User: A phenylalanine sits amid the leucines and isoleucines of a helical site on Trichoplax Mediator of RNA polymerase II transcription subunit 28. How does this 74-residue minibinder meet it?

Target: MSENLIDQLEDNLKDCVNCIGKKLGEEDLKVVTDKFIECSQRVEDYFLKYGITQNKVKNITYGDVAQLKDELERKELLLKRNLDKLTEYQSTLDQLHQQDLTKWKE

Starting binder: MMMMMMSDDDSSSSAVSEAESEVRDVAEETRDVIDEARRALESGKVSETVFEILLSLLEELISLLQILQKMKKS

Predicted starting complex, target first:
């Protein structure tokens, strides 16, 4: 039985975005993040289990494929930029953690 | 005895704001891909490319959210 996992994914994503924009509570962010992770894993399992790309690719029209390829290229560029930023944020997190550990004067 | 100078966490707060902005940016892109995936499923025209991008974006969002969560803990 297929639940609409794509709809659930979008709802969980909206919850994450809403938490960031309106609430900055540590516990709320953990809750929405854990839900998003769980939903993301279910989406991945769905695609692997049903072989959805193999069953559905045959119905693609040429116009749809070209449009999707353009969108893919734009998103790949954003992803590369975001990976660079993730590295930067991780370094910032390490600096904040070190400041916590060194509250004592030298 | 020595008081630590007033701890101005502007750099820490600025990094949190940047991470929040990046989550919003990636989330908006992810919503666009979710819409494409939904349309693909509804029409029976599913592209492996759309779902590969979606999974990559989900992975990135998870990483950003976990980093943001850790930043707010400190």
């Amino acid at each position: 039985m297929s639940e609409n996992l794509i709809d659930q994914l979008e709802d969980n994503l909206k919850d994450c975005v809403n938490c960031i924009g309106k609430k900055l509570g540590e516990e709320d962010l953990k809750v929405v993040t854990d839900k998003f992770i769980e939903c993301s894993q279910r989406v991945e399992d769905y695609f692997l289990k049903y072989g959805i790309t193999q069953n559905k690719v045959k119905n693609i029209t040429y116009g749809d494929v070209a449009q999707l390829k353009d969108e893919l290229e734009r998103k790949e560029l954003l992803l590369k930029r975001n990976l660079d930023k993730l590295t930067e944020y991780q370094s910032t997190l390490d600096q904040l953690h070190q400041q916590d550990l060194t509250k004592w004067k030298e | 005895m020595m008081m630590m100078m007033m701890s101005d966490d502007d750099s820490s707060s600025s990094a949190v704001s940047e991470a929040e902005s990046e989550v919003r940016d990636v989330a908006e892109e992810t919503r666009d891909v979710i819409d494409e995936a939904r349309r693909a499923l509804e029409s029976g025209k599913v592209s492996e490319t759309v779902f590969e991008i979606l999974l990559s974006l989900l992975e990135e969002l998870i990483s950003l959210l976990q980093i943001l969560q850790k930043m707010k803990k400190s």

Expert: That residue, target Phe36, lies against Leu58, Leu61 and Ile62 of the binder's helix 3, while binder helix 2 runs past target Glu10 and Leu13. All structures and binding effects here are computed, and however plausible, none is measured.

User: What does E29D/L68P do to this parent sequence?

Expert: The design is far less likely to bind, by the model, and has no reliable placement. Binder Glu29 pairs with target Lys75 in the parent sequence, and Leu68 covers target Ile20 and Leu29. Proline probably disrupts helix 3, though the shorter aspartate could also contribute.

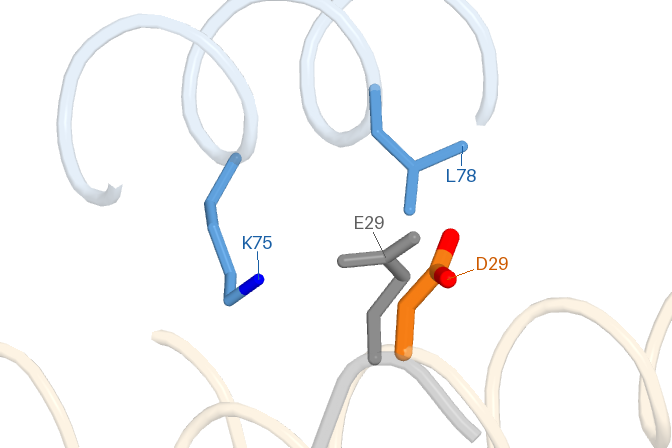
E29D beside target Lys75 and Leu78, with the old side chain gray, the new one orange and target residues blue. Throughout, dashed lines are the polar contacts of just the one model drawn; some don't hold up in repeat predictions, and the text doesn't count them.

User: And K70D?

Expert: It is expected to make little difference, so the parent sequence stays. Neither side chain at this helix 3 position touches the target consistently, which may explain why charge reversal is tolerated.

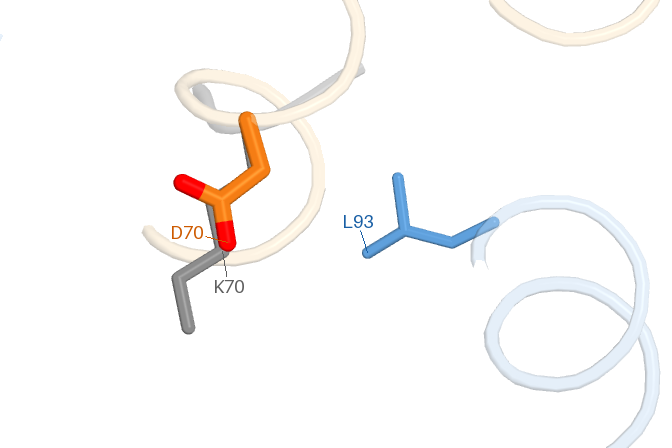
K70D with target Leu93.

User: What about E48K/E60Q?

Expert: This pair is expected to hurt badly. The helix 3 glutamates rest against target Thr53 and Leu79, respectively, and the edited binder's position is uncertain. Those contacts don't explain the drop.

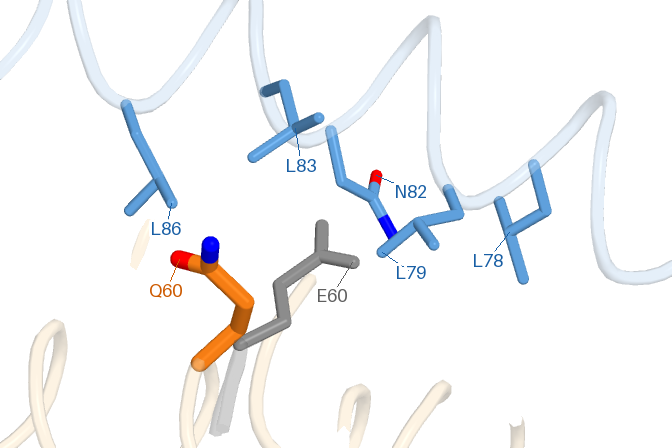
E60Q overlaid on the parent pose, near target Leu79, Asn82 and Leu83.

User: How does E22F/V46K fare?

Expert: By the model, it is about as likely to bind, and is not kept. Binder position 22 leaves target Asn82, and loop position 46 leaves target Ile52 and Lys56. The binder shifts, and its Lys72 hydrogen-bonds to the target backbone at Ile20 and Lys22, perhaps compensating.

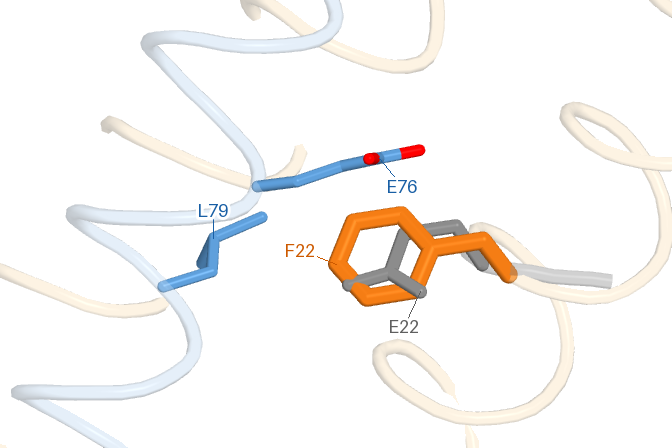
E22F with target Glu76 and Leu79, the old binder overlaid on the new pose.

User: What happens with E36L?

Expert: It is expected to hurt. Glu36 on binder helix 2 sits near target Glu71, so leucine might seem to relieve repulsion, yet no dependable arrangement emerges. The contacts leave this unexplained.

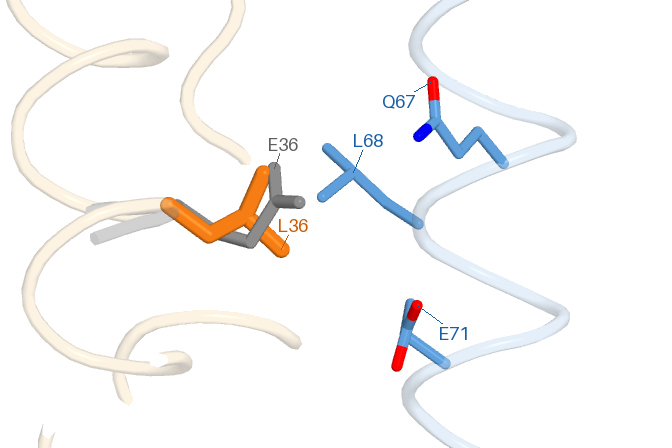
E36L overlaid on the parent pose, near target Gln67, Leu68 and Glu71.

User: And E59R?

Expert: This design is more likely to bind, by the model, and becomes the parent sequence. The helix 3 glutamate has no regular partner, whereas arginine forms a salt bridge with target Glu44, the likely source of the gain. Binder Leu61 also reaches target Leu13.

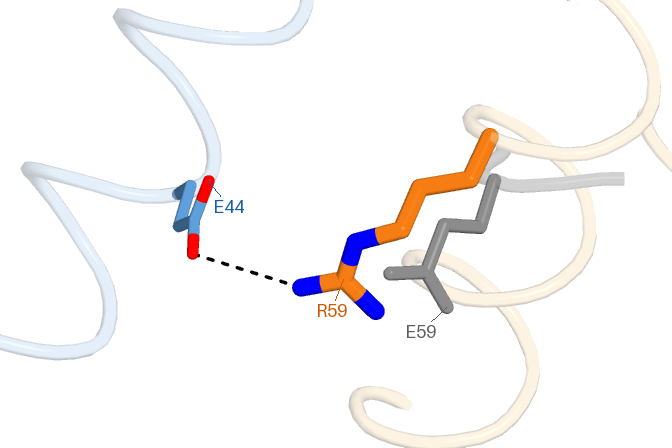
E59R with target Glu44.

User: What does R24N/L68Q do?

Expert: Binding becomes far less likely, by the model, with no trustworthy pose. Binder Arg24 and Leu68 both touch target Ile20 beforehand, and the leucine also meets target Leu29. Polar amides probably suit this greasy patch poorly, but either edit could be responsible.

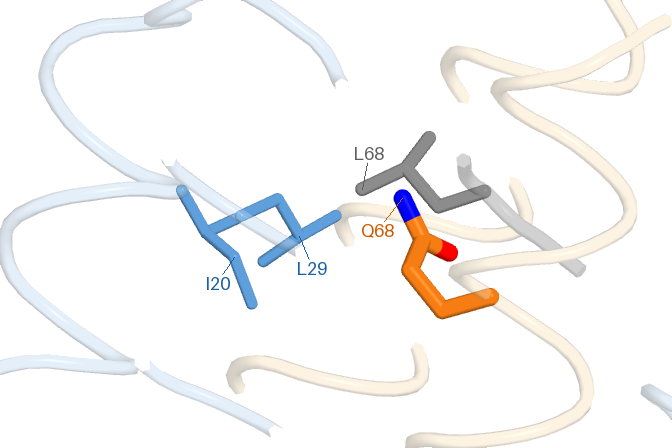
L68Q with target Ile20 and Leu29.

User: How about R38N?

Expert: The edit is expected to hurt. Arg38 on binder helix 2 forms salt bridges with target Asp7 and Glu10. Asparagine still touches target Ile6 but loses both bridges as the binder shifts, suggesting that this acidic patch favors a long, positive side chain.

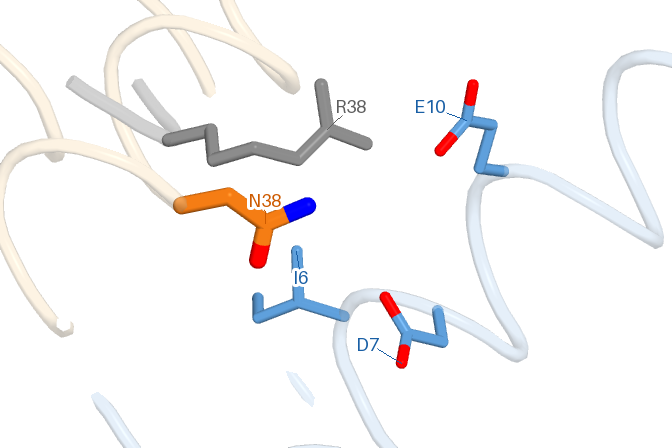
R38N with target Ile6, Asp7 and Glu10.

User: And A15V?

Expert: By the model, it is less likely to bind. Alanine on helix 2 only grazes target Leu96, while valine engages target Tyr89 and Leu93. However, the binder moves, separating its Ala27 from target Leu13, Asp32 from target Lys75 and Leu58 from target Ser40. Extra bulk at the edge may spoil the central fit.

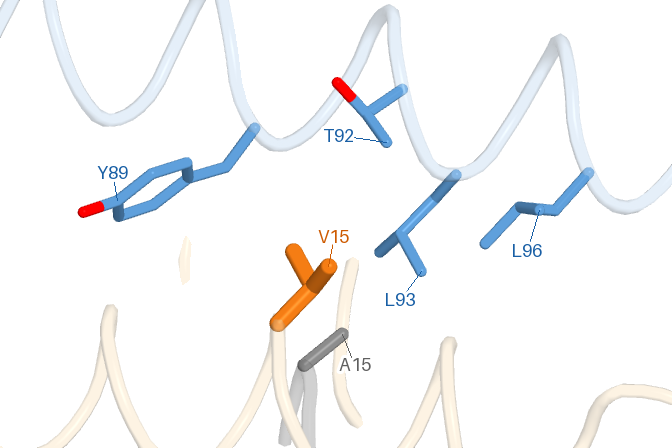
A15V with target Tyr89, Leu93 and Leu96.

User: What comes of E22L/L57F?

Expert: Together they are expected to hurt. Binder Leu22 stays against target Lys85 but cannot keep the glutamate's salt bridge to it. Binder Phe57 meets target Leu79 just as leucine does, and binder Ala27 loses target Leu13. Lost charge or added bulk could be the cause.

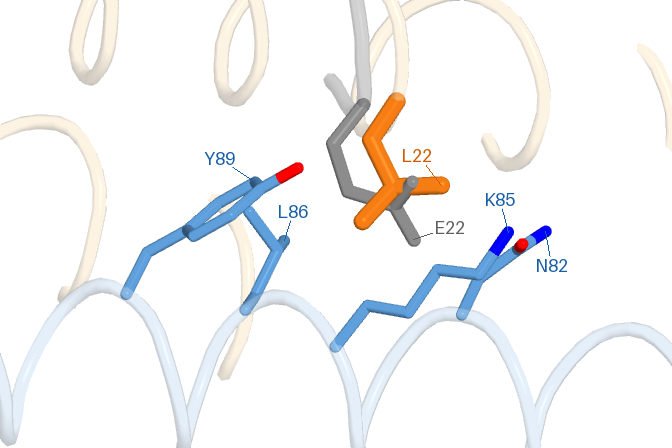
E22L with target Asn82, Lys85, Leu86 and Tyr89.

User: What about L65V?

Expert: It is expected to hurt greatly. Leucine reaches from helix 3 to target Cys16 and Thr33, and with valine the binder cannot be placed reliably. Valine is shorter and less comfortable in helices, so being hydrophobic is apparently not enough.

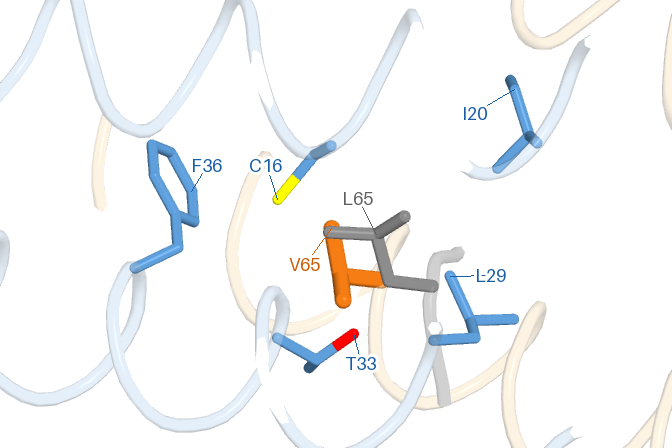
L65V overlaid on the parent pose, near target Cys16, Thr33 and Phe36.

User: How does I67T/Q69I compare?

Expert: The pair is expected to help, and both edits join the parent sequence. On helix 3, Ile69 trades glutamine's hydrogen bond to target Thr33 for packing against it, adding target Glu26 while keeping Leu29 and Lys30. Binder Thr67 largely gives up isoleucine's contacts with target Gln90 and Leu93. Better nonpolar packing at 69 is plausible, but the pose shifts and neither edit is isolated.

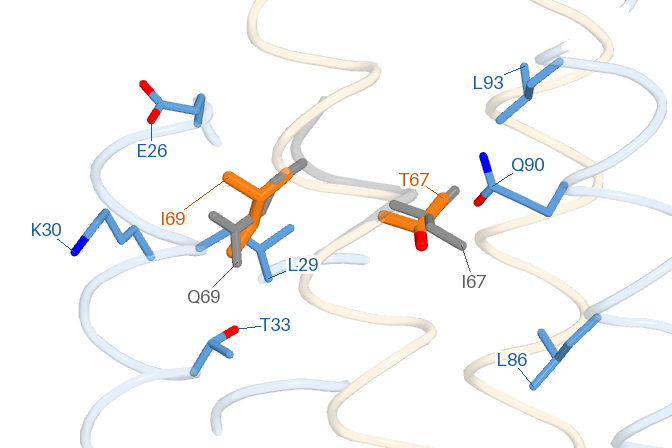
Q69I and I67T with target Glu26, Leu29, Lys30, Thr33, Gln90 and Leu93.

User: And L57K/L68F?

Expert: This design is much less likely to bind, by the model. Binder position 57 has no lasting target contact before or after, and Phe68 keeps leucine's partners, target Ile20 and Leu29. The pose changes, perhaps to accommodate the ring, though the contacts don't establish a cause.

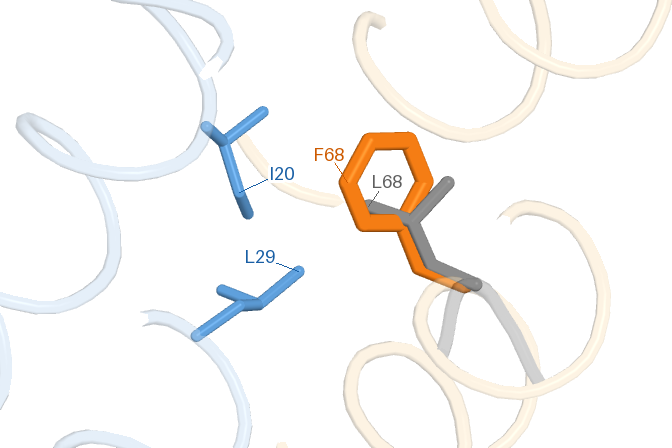
L68F with target Ile20 and Leu29.

User: What does K72I do?

Expert: It is expected to hurt severely, leaving the binder's placement in doubt. Lys72, near the end of binder helix 3, lies against target Leu29. Branched isoleucine may lack the reach, or the charge, that suits a spot near target Glu26.

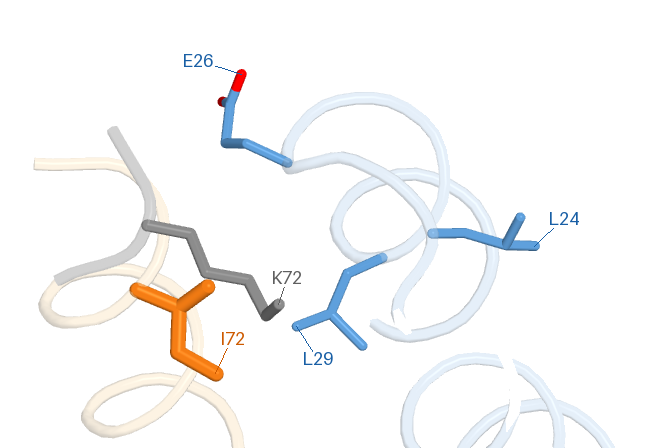
K72I overlaid on the parent pose, near target Leu24, Glu26 and Leu29.

User: How about E42R/I62S?

Expert: By the model, binding is more likely, making this the parent sequence. On helix 2, Arg42 turns a glancing contact with target Glu3 into a salt bridge. On helix 3, Ser62 loses target Phe36 but keeps Ile37, which binder Gln66 also reaches in the shifted pose. Charge pairing may drive the gain, but the edits' separate effects are unknown.

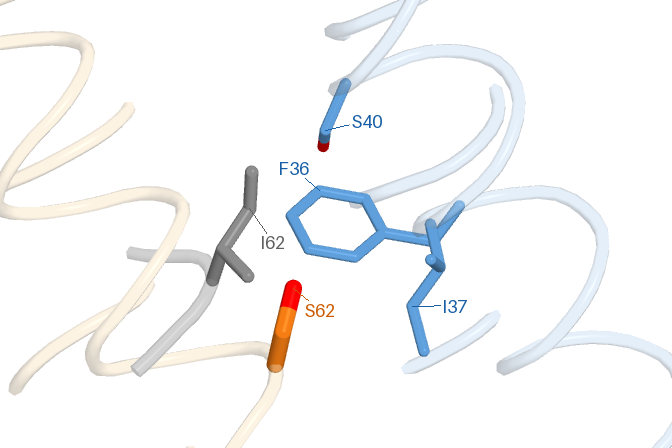
I62S with target Phe36, Ile37 and Ser40.

User: What happens with T49D/L68F?

Expert: These edits are expected to hurt a great deal. The binder shifts, and its position 49 on helix 3 brushes target Lys69 instead of Lys75. Binder Phe68 still meets target Ile20 and Leu29. Both designs with this ring fare poorly, which casts suspicion on it without isolating it.

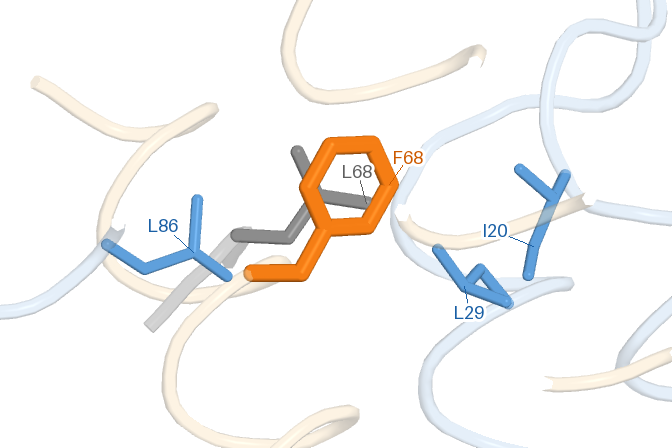
L68F with target Ile20, Leu29 and Leu86, the old binder overlaid on the new pose.

User: And R31F/S74N?

Expert: They are expected to help, and both enter the parent sequence. Arg31 on binder helix 2 touches target Leu13, while phenylalanine also covers target Glu10 and Lys14, probably along their nonpolar stems. Binder Lys73 gains target Glu26. The binder's terminal residue 74 has no stable contact either way, so the ring is the likelier, though unproven, cause.

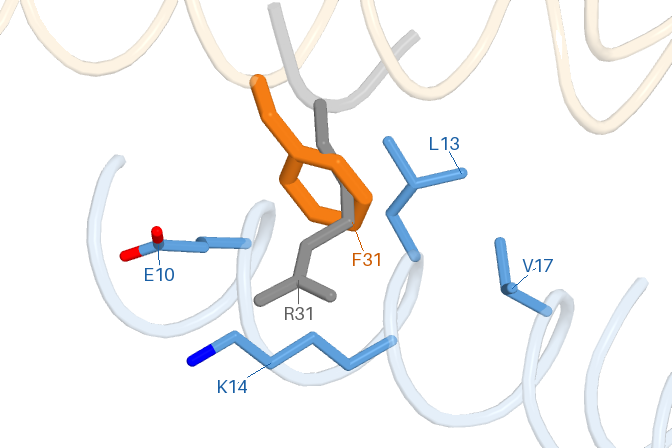
R31F with target Glu10, Leu13, Lys14 and Val17.

User: What about F31I/E48Q?

Expert: The design is far less likely to bind, by the model. Binder Ile31 keeps the ring's partners, and Gln48 swaps a faint touch on target Thr53 for a hydrogen bond to target Asn55. The binder shifts, and its Ile69 and Lys72 lose target Glu26. That displacement may matter, but cannot be assigned to either edit.

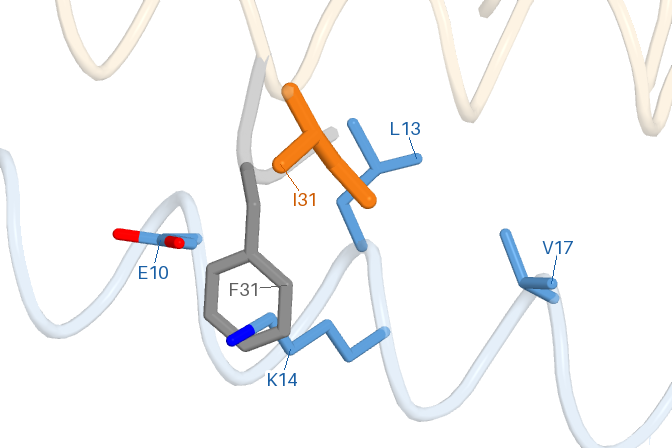
F31I with target Glu10, Leu13, Lys14 and Val17.

User: Which design is best overall?

Expert: The one carrying R31F/E42R/E59R/I62S/I67T/Q69I/S74N. By the model, it is far more likely to bind than the start, and its interface is predicted confidently.

Final binder: MMMMMMSDDDSSSSAVSEAESEVRDVAEETFDVIDEARRALRSGKVSETVFEILLSLLRELSSLLQTLIKMKKN

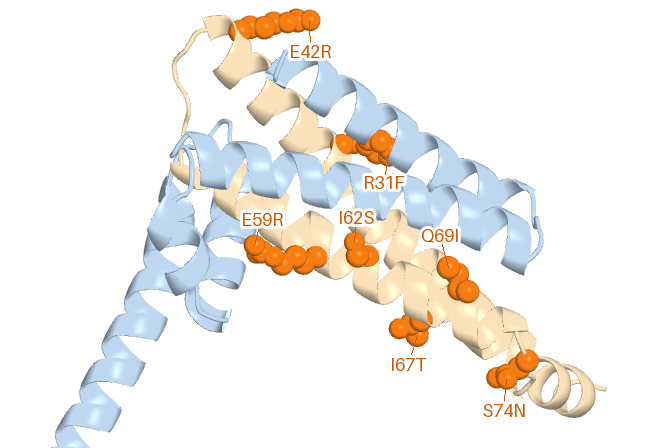
The final complex, with the target pale blue, the binder pale orange and side chains that differ from the start as orange spheres.

User: What does this target want from a binder?

Expert: The predictions favor a hydrophobic stripe along binder helix 3: Phe51, Leu54 and Leu55 against target Phe47; Leu58, Leu61 and Leu65 around target Phe36; and Leu68 and Ile69 against target Leu29. Helix 2 adds Phe31 over target Leu13, though the support for binder Phe31 and Ile69 comes from paired edits.

Around that core, they favor positive side chains facing acids: binder Arg38 at target Asp7 and Glu10, Arg59 at target Glu44, Lys72 near target Glu26, and probably Arg42 at target Glu3.

They argue against shortening binder Leu65, enlarging Ala15, putting leucine at 36, or neutralizing Arg38 or Lys72. Binder Leu68 and Glu48 also seem best left alone, since every design replacing either is expected to fare far worse, although each carries a second edit.